# Substitutions in a minibinder against TTE2299

The target was the RNA-binding protein TTE2299 from *Caldanaerobacter subterraneus* subsp. *tengcongensis*.

Target sequence: MAEQCPPKRVVGAKQTLKAVLNCKVAQVYIAKDAEEHVVKKIKEACEEKGIKIVYIDTMKELGRMCGIDVGAATAADVIGER

Starting binder sequence: PSWKELEDLADRYNAEIMEVLAHGKDPELRRLSKRAYRAYARSDPDKMSLEEFAEVVRAMGEVAAAIRAARQ

Structure prediction before any mutation:
């Protein structure tokens, strides 16, 4: 039950949504050119929980921020257990 | 396998794939990891069958196995 939320950046919409629902998250990053159906649930969860969303211009830029050379629709900075 | 089992497998494989995409030096492993990641990122469990998602996860597993073999 413990240690499901190590402090780190998770990358990708599926990992981001799981972190928002299950962990304490400092902020979420969303690429402006990501498809709405990919990010919709994440936006809704962030609004409900009061989590800050930082918008990044493109998926390519967000991927680069996260240290990978593929595009990323979203990422989240996990800071611990809820 | 159930949705839960497939999602748990995908989480583990994705962690290995992300490590290659962030830190890997092997061009072929990076190429395989990018392809598997893109397919996984495009997948939508709300709009695909269990069998379709299982195939995405199986492909990720093949890449994860190649990553592990290269470490030996």

All complex structures were predicted, and every effect on binding was computed from those models rather than measured.

## Asn14→Phe

Asn14→Phe, in the binder's first helix, greatly increased predicted affinity over the starting design. Asparagine had only grazed target Gln15, whereas the phenyl ring rested against it. Elsewhere, binder Met18 gained contact with target Val11 and Ile68, and binder Tyr37 formed a hydrogen bond to the backbone of target Gly71. The larger, nonpolar side chain probably improved the fit of the surrounding surface as well as its own. This mutant became the reference, the design on which further substitutions were made and against which they were judged.

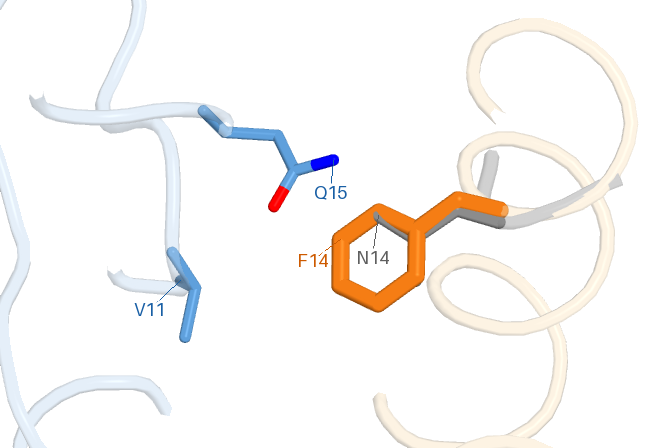
Asn14→Phe beside target Val11 and Gln15, with the old side chain in gray, the new one in orange and target residues in blue. Here and below, any dashes link polar atoms that lie close in one sampled model; the text counts only contacts that most of the models share.

## Phe14→Ile + Lys34→Leu

Predicted affinity decreased sharply with Phe14→Ile + Lys34→Leu. In the reference, Lys34 of binder helix 2 formed a salt bridge with target Asp69 and lay against Val70. Leucine could not supply that charge, nor isoleucine the ring beside target Gln15. The mutant could not be placed reliably on the target, and the effects of the two substitutions were inseparable. Neither was kept.

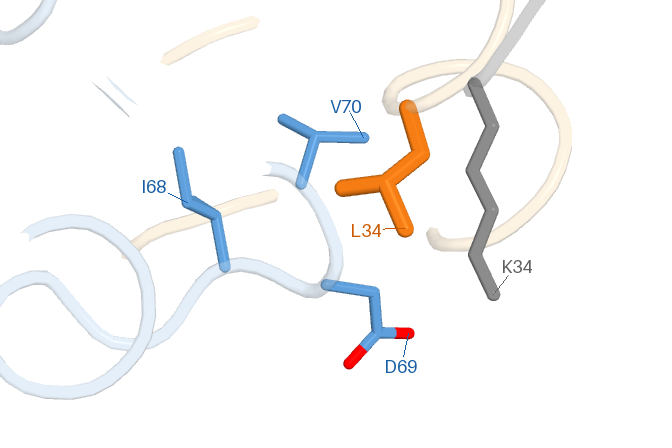
Lys34→Leu with target Ile68, Asp69 and Val70.

## Leu21→Gly + Arg30→Leu

Leu21→Gly + Arg30→Leu caused a large decrease in predicted affinity and was discarded. Binder Leu21, in helix 1, had made a nonpolar contact with target Ile68, while Arg30, in helix 2, had paired with target Asp69. No dependable binding geometry emerged. Loss of either contact with this target loop could have contributed, as could glycine's tendency to destabilize helices.

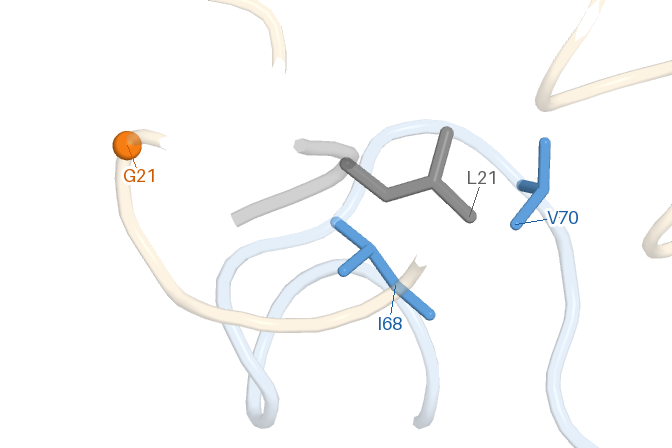
Leu21→Gly, overlaid on the reference pose, with target Ile68 and Val70.

## Phe14→Gln

With Phe14→Gln, predicted affinity fell far below that of the reference. Glutamine still lay against target Gln15 and added a hydrogen bond to the backbone of target Val11, while binder Asp11 gained one to Gln15. These polar contacts apparently did not compensate for the ring, perhaps because burying an amide requires giving up its hydrogen bonds to water. Phenylalanine was retained.

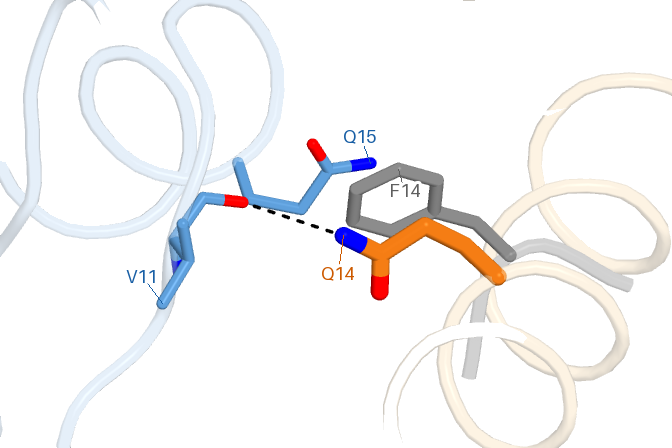
Phe14→Gln beside target Val11 and Gln15.

## Asp11→Lys

The charge reversal Asp11→Lys, in binder helix 1, strongly decreased predicted affinity. Aspartate had formed a salt bridge with target Lys18. A lysine would be expected to replace that attraction with repulsion, although the modelled complex was too uncertain to show it. The reference kept Asp11.

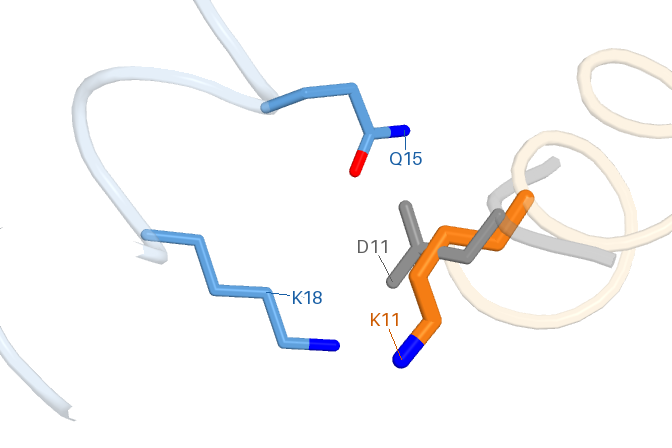
Asp11→Lys with target Gln15 and Lys18.

## Phe14→Thr + Ala22→Leu

A large decrease in predicted affinity followed Phe14→Thr + Ala22→Leu, both in binder helix 1. Leucine settled against target Gly67 and Ile68, which alanine had scarcely reached. Threonine, however, made only marginal contact with target Gln15, and binder Tyr37 lost its hydrogen bond to target Gly71. Any benefit from the added packing was evidently outweighed, and the pair was dropped.

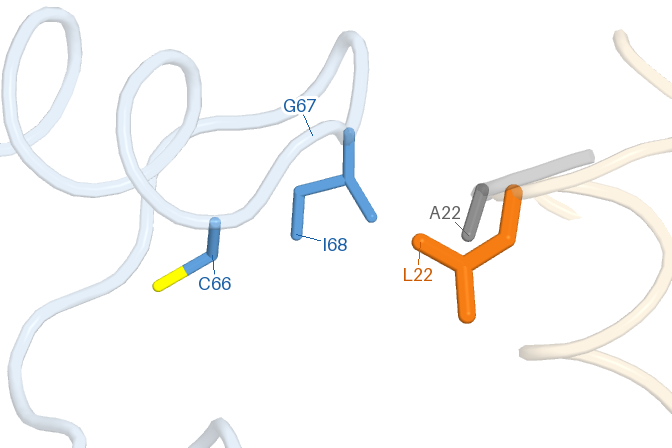
Ala22→Leu beside target Cys66, Gly67 and Ile68.

## Tyr37→Lys

Tyr37→Lys, in binder helix 2, lowered predicted affinity steeply. Tyrosine had covered target Val70 and Gly71 and hydrogen-bonded to the Gly71 backbone. A flexible, charged chain was probably a poor replacement for a flat ring on this stretch of loop. The mutant had no well-defined placement, and tyrosine stayed.

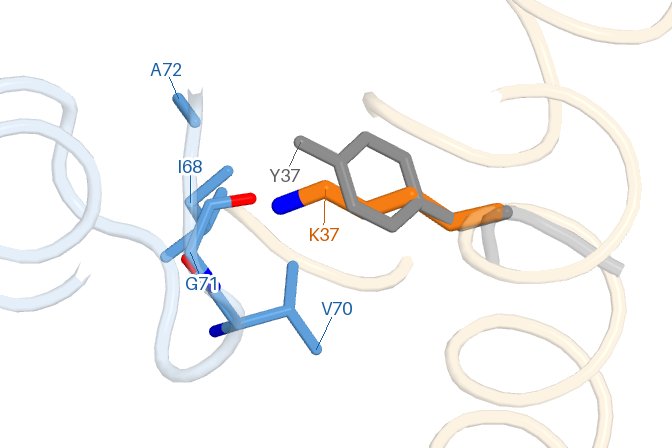
Tyr37→Lys, overlaid on the reference pose, with target Ile68, Val70, Gly71 and Ala72.

## Leu21→Ile

Predicted affinity was essentially unchanged by Leu21→Ile. Isoleucine preserved the contact with target Ile68, although binder Met18 lost its packing against target Val11. The position appeared to accept either branched hydrocarbon, and the reference remained as it was.

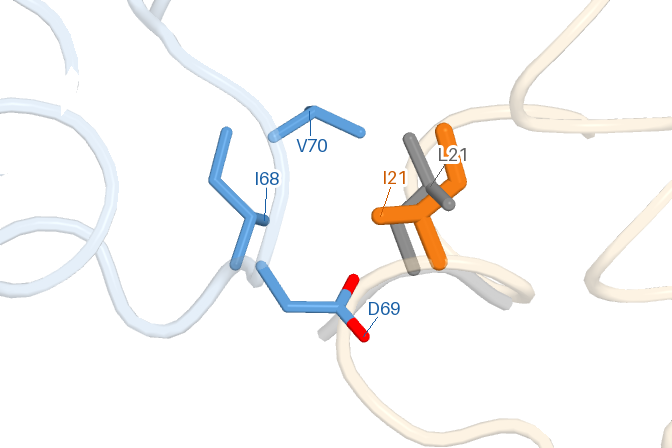
Leu21→Ile with target Ile68, Asp69 and Val70.

## Phe14→Thr

On its own, Phe14→Thr greatly decreased predicted affinity. Threonine again hardly reached target Gln15, and the hydrogen bond between binder Tyr37 and target Gly71 again disappeared. New packing of binder Lys34 against target Asp69, and of binder Arg38 against target Val70, did not make up the difference. Threonine was thus sufficient for a large loss without Ala22→Leu, probably because it lacked the ring's broad nonpolar surface. It was not adopted.

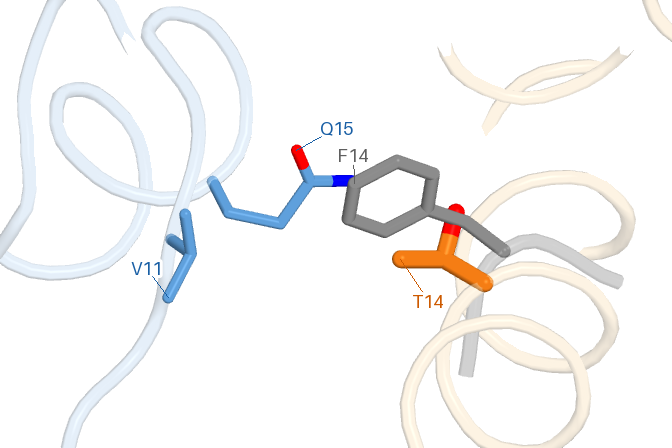
Phe14→Thr beside target Val11 and Gln15.

## Ala65→Glu

Ala65→Glu, in binder helix 3, left predicted affinity about level. Neither residue made persistent contact with the target, which plausibly explained the indifference to an added charge. Alanine was kept.

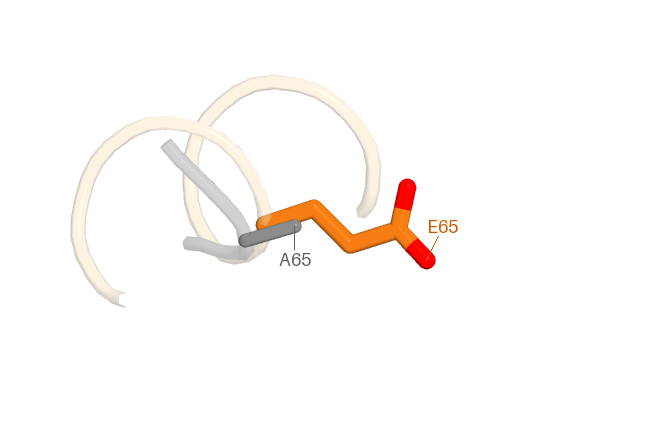
Ala65→Glu, with no target residue near enough to be drawn.

## Asp11→Tyr + Tyr37→Ile

The mutant carrying Asp11→Tyr + Tyr37→Ile showed a steep decrease in predicted affinity and was set aside. It lacked both the carboxylate that had paired with target Lys18 and the phenol that had engaged target Val70 and Gly71. Its position on the target was uncertain, and the loss could not be assigned to either substitution alone.

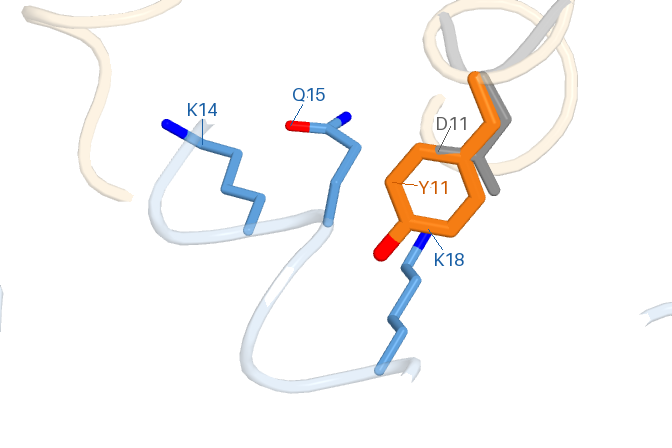
Asp11→Tyr, overlaid on the reference pose, with target Lys14, Gln15 and Lys18.

## Asp44→Gln + Asp46→Arg

Asp44→Gln + Asp46→Arg, in the loop after binder helix 2, decreased predicted affinity. Residue 44 only brushed target His37 before and after. At position 46, a salt bridge to target Lys41 gave way to two positive charges close together. Repulsion there was the likelier cause, though the substitutions were not tested separately. Both aspartates were retained.

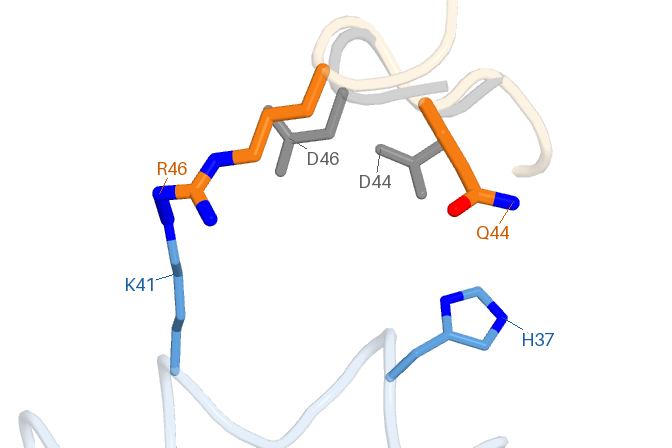
Asp44→Gln + Asp46→Arg with target His37 and Lys41.

## Tyr37→Val

Predicted affinity dropped sharply with Tyr37→Val. Valine offered neither tyrosine's reach across target Val70 and Gly71 nor a hydroxyl for the backbone hydrogen bond, and no trustworthy arrangement of the complex was obtained. Nonpolar character alone seemed insufficient here, and the reference stood.

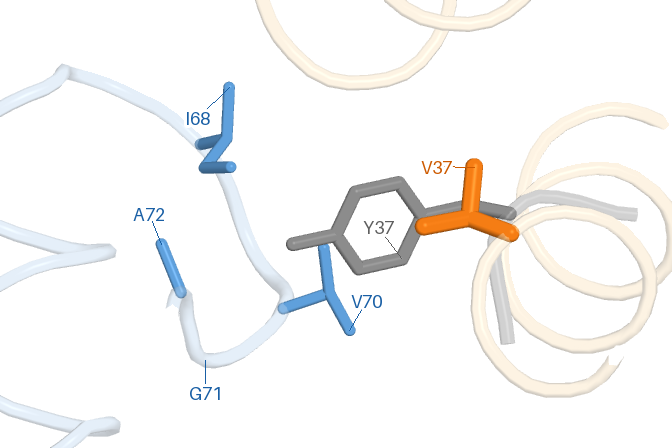
Tyr37→Val with target Ile68, Val70, Gly71 and Ala72.

## Tyr40→Asp

Tyr40→Asp, in binder helix 2, increased predicted affinity. Tyrosine had leaned on target Lys14 and hydrogen-bonded to target Gln15. Aspartate gave up those interactions, preserved the backbone hydrogen bond to Lys14 and added a salt bridge with the same lysine. Charge pairing appeared to be worth more at this position than aromatic bulk. The mutant, now carrying Phe14 and Asp40, became the reference.

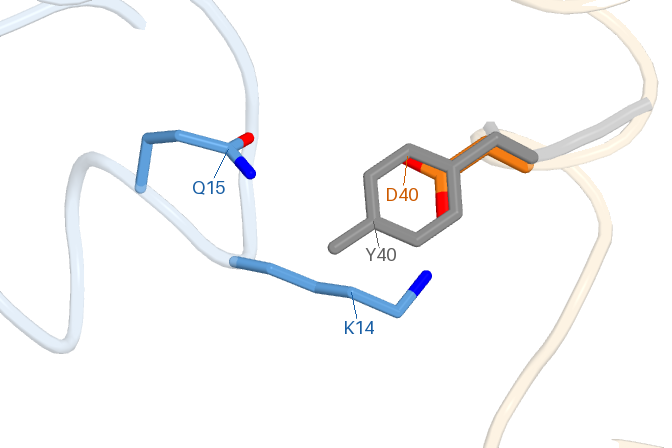
Tyr40→Asp beside target Lys14 and Gln15.

## Ala22→Pro + Phe53→Trp

Ala22→Pro + Phe53→Trp produced a large decrease in predicted affinity. In binder helix 3, tryptophan reached target Lys14, whereas phenylalanine had made no lasting target contact. Proline pressed against target Ile68, binder Glu7 gained packing and a salt bridge with target Lys18, and binder Lys34 gained packing against target Asp69. Binder Met18, however, lost its contact with Ile68. The contacts alone did not explain so large a decrease; proline, which lacks a backbone amide hydrogen, may have distorted helix 1. This mutant was not carried forward.

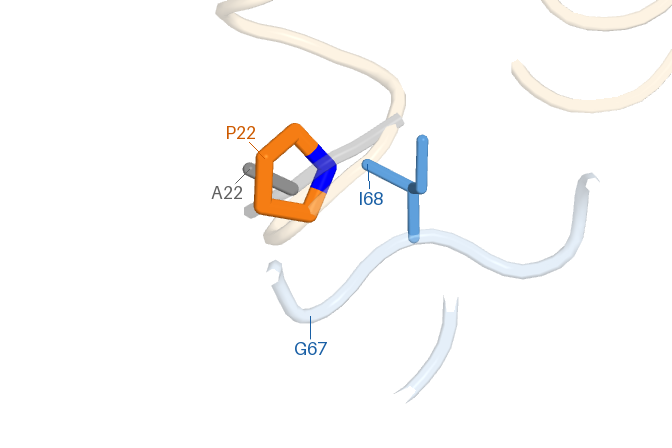
Ala22→Pro beside target Gly67 and Ile68.

## Ala39→Leu + Phe53→Trp

Predicted affinity increased with Ala39→Leu + Phe53→Trp. Tryptophan again lay against target Lys14, and binder Glu7 again gained packing and a salt bridge with target Lys18. Binder Ser43 lost its side-chain hydrogen bond to Lys14 but kept the backbone one. Residue 39, in helix 2, had no sustained target contact as either alanine or leucine.

An indole against the lysine's long side chain offered a plausible source of the gain, and the result pointed toward proline as the liability in the preceding mutant. Tryptophan was never tested alone, however, so an indirect contribution from Leu39 remained possible. Both substitutions were kept.

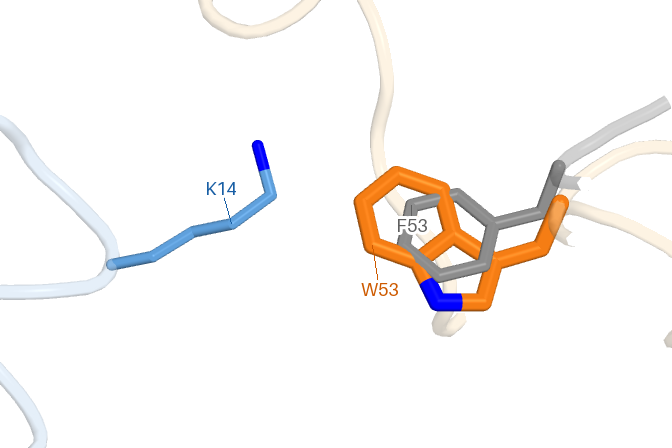
Phe53→Trp beside target Lys14.

## The final design and what the target favored

The best design carried Asn14→Phe + Ala39→Leu + Tyr40→Asp + Phe53→Trp. Its interface was modelled with confidence, and its predicted affinity was far above that of the starting binder.

Final binder sequence: PSWKELEDLADRYFAEIMEVLAHGKDPELRRLSKRAYRLDARSDPDKMSLEEWAEVVRAMGEVAAAIRAARQ

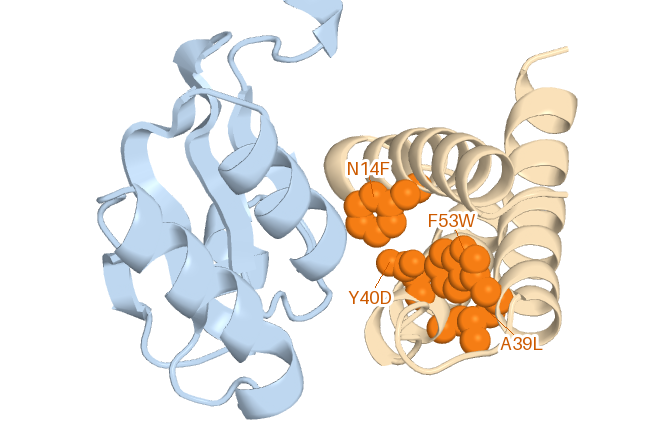
The whole final complex, with the target in pale blue, the binder in pale orange and the side chains that differ from the start as orange spheres.

The predictions favored a largely nonpolar surface facing target Val11, Gln15, Ile68, Val70 and Gly71. At binder position 14, phenylalanine far outperformed asparagine, glutamine and threonine. Met18 spanned Val11 and Ile68, and position 21 accepted leucine or isoleucine. At position 37, tyrosine combined ring packing with a hydrogen bond to the target backbone, and every mutant lacking it fared much worse.

Around this surface, the predictions favored complementary charges: binder Glu7 and Asp11 for target Lys18, binder Asp46 for target Lys41, and binder Arg30 and Lys34 for target Asp69, although these last two were replaced only in double mutants. Target Lys14 was best accommodated by a salt bridge from binder Asp40, backbone hydrogen bonds with Asp40 and Ser43, and packing from Pro45 and Trp53.

The models argued against positive charges opposite the target's lysines, against replacing the rings at binder positions 14 and 37 and, less certainly, against glycine or proline where helix 1 met the target loop. Added hydrogen bonds or packing did not rescue predicted affinity once the Phe14 ring was gone.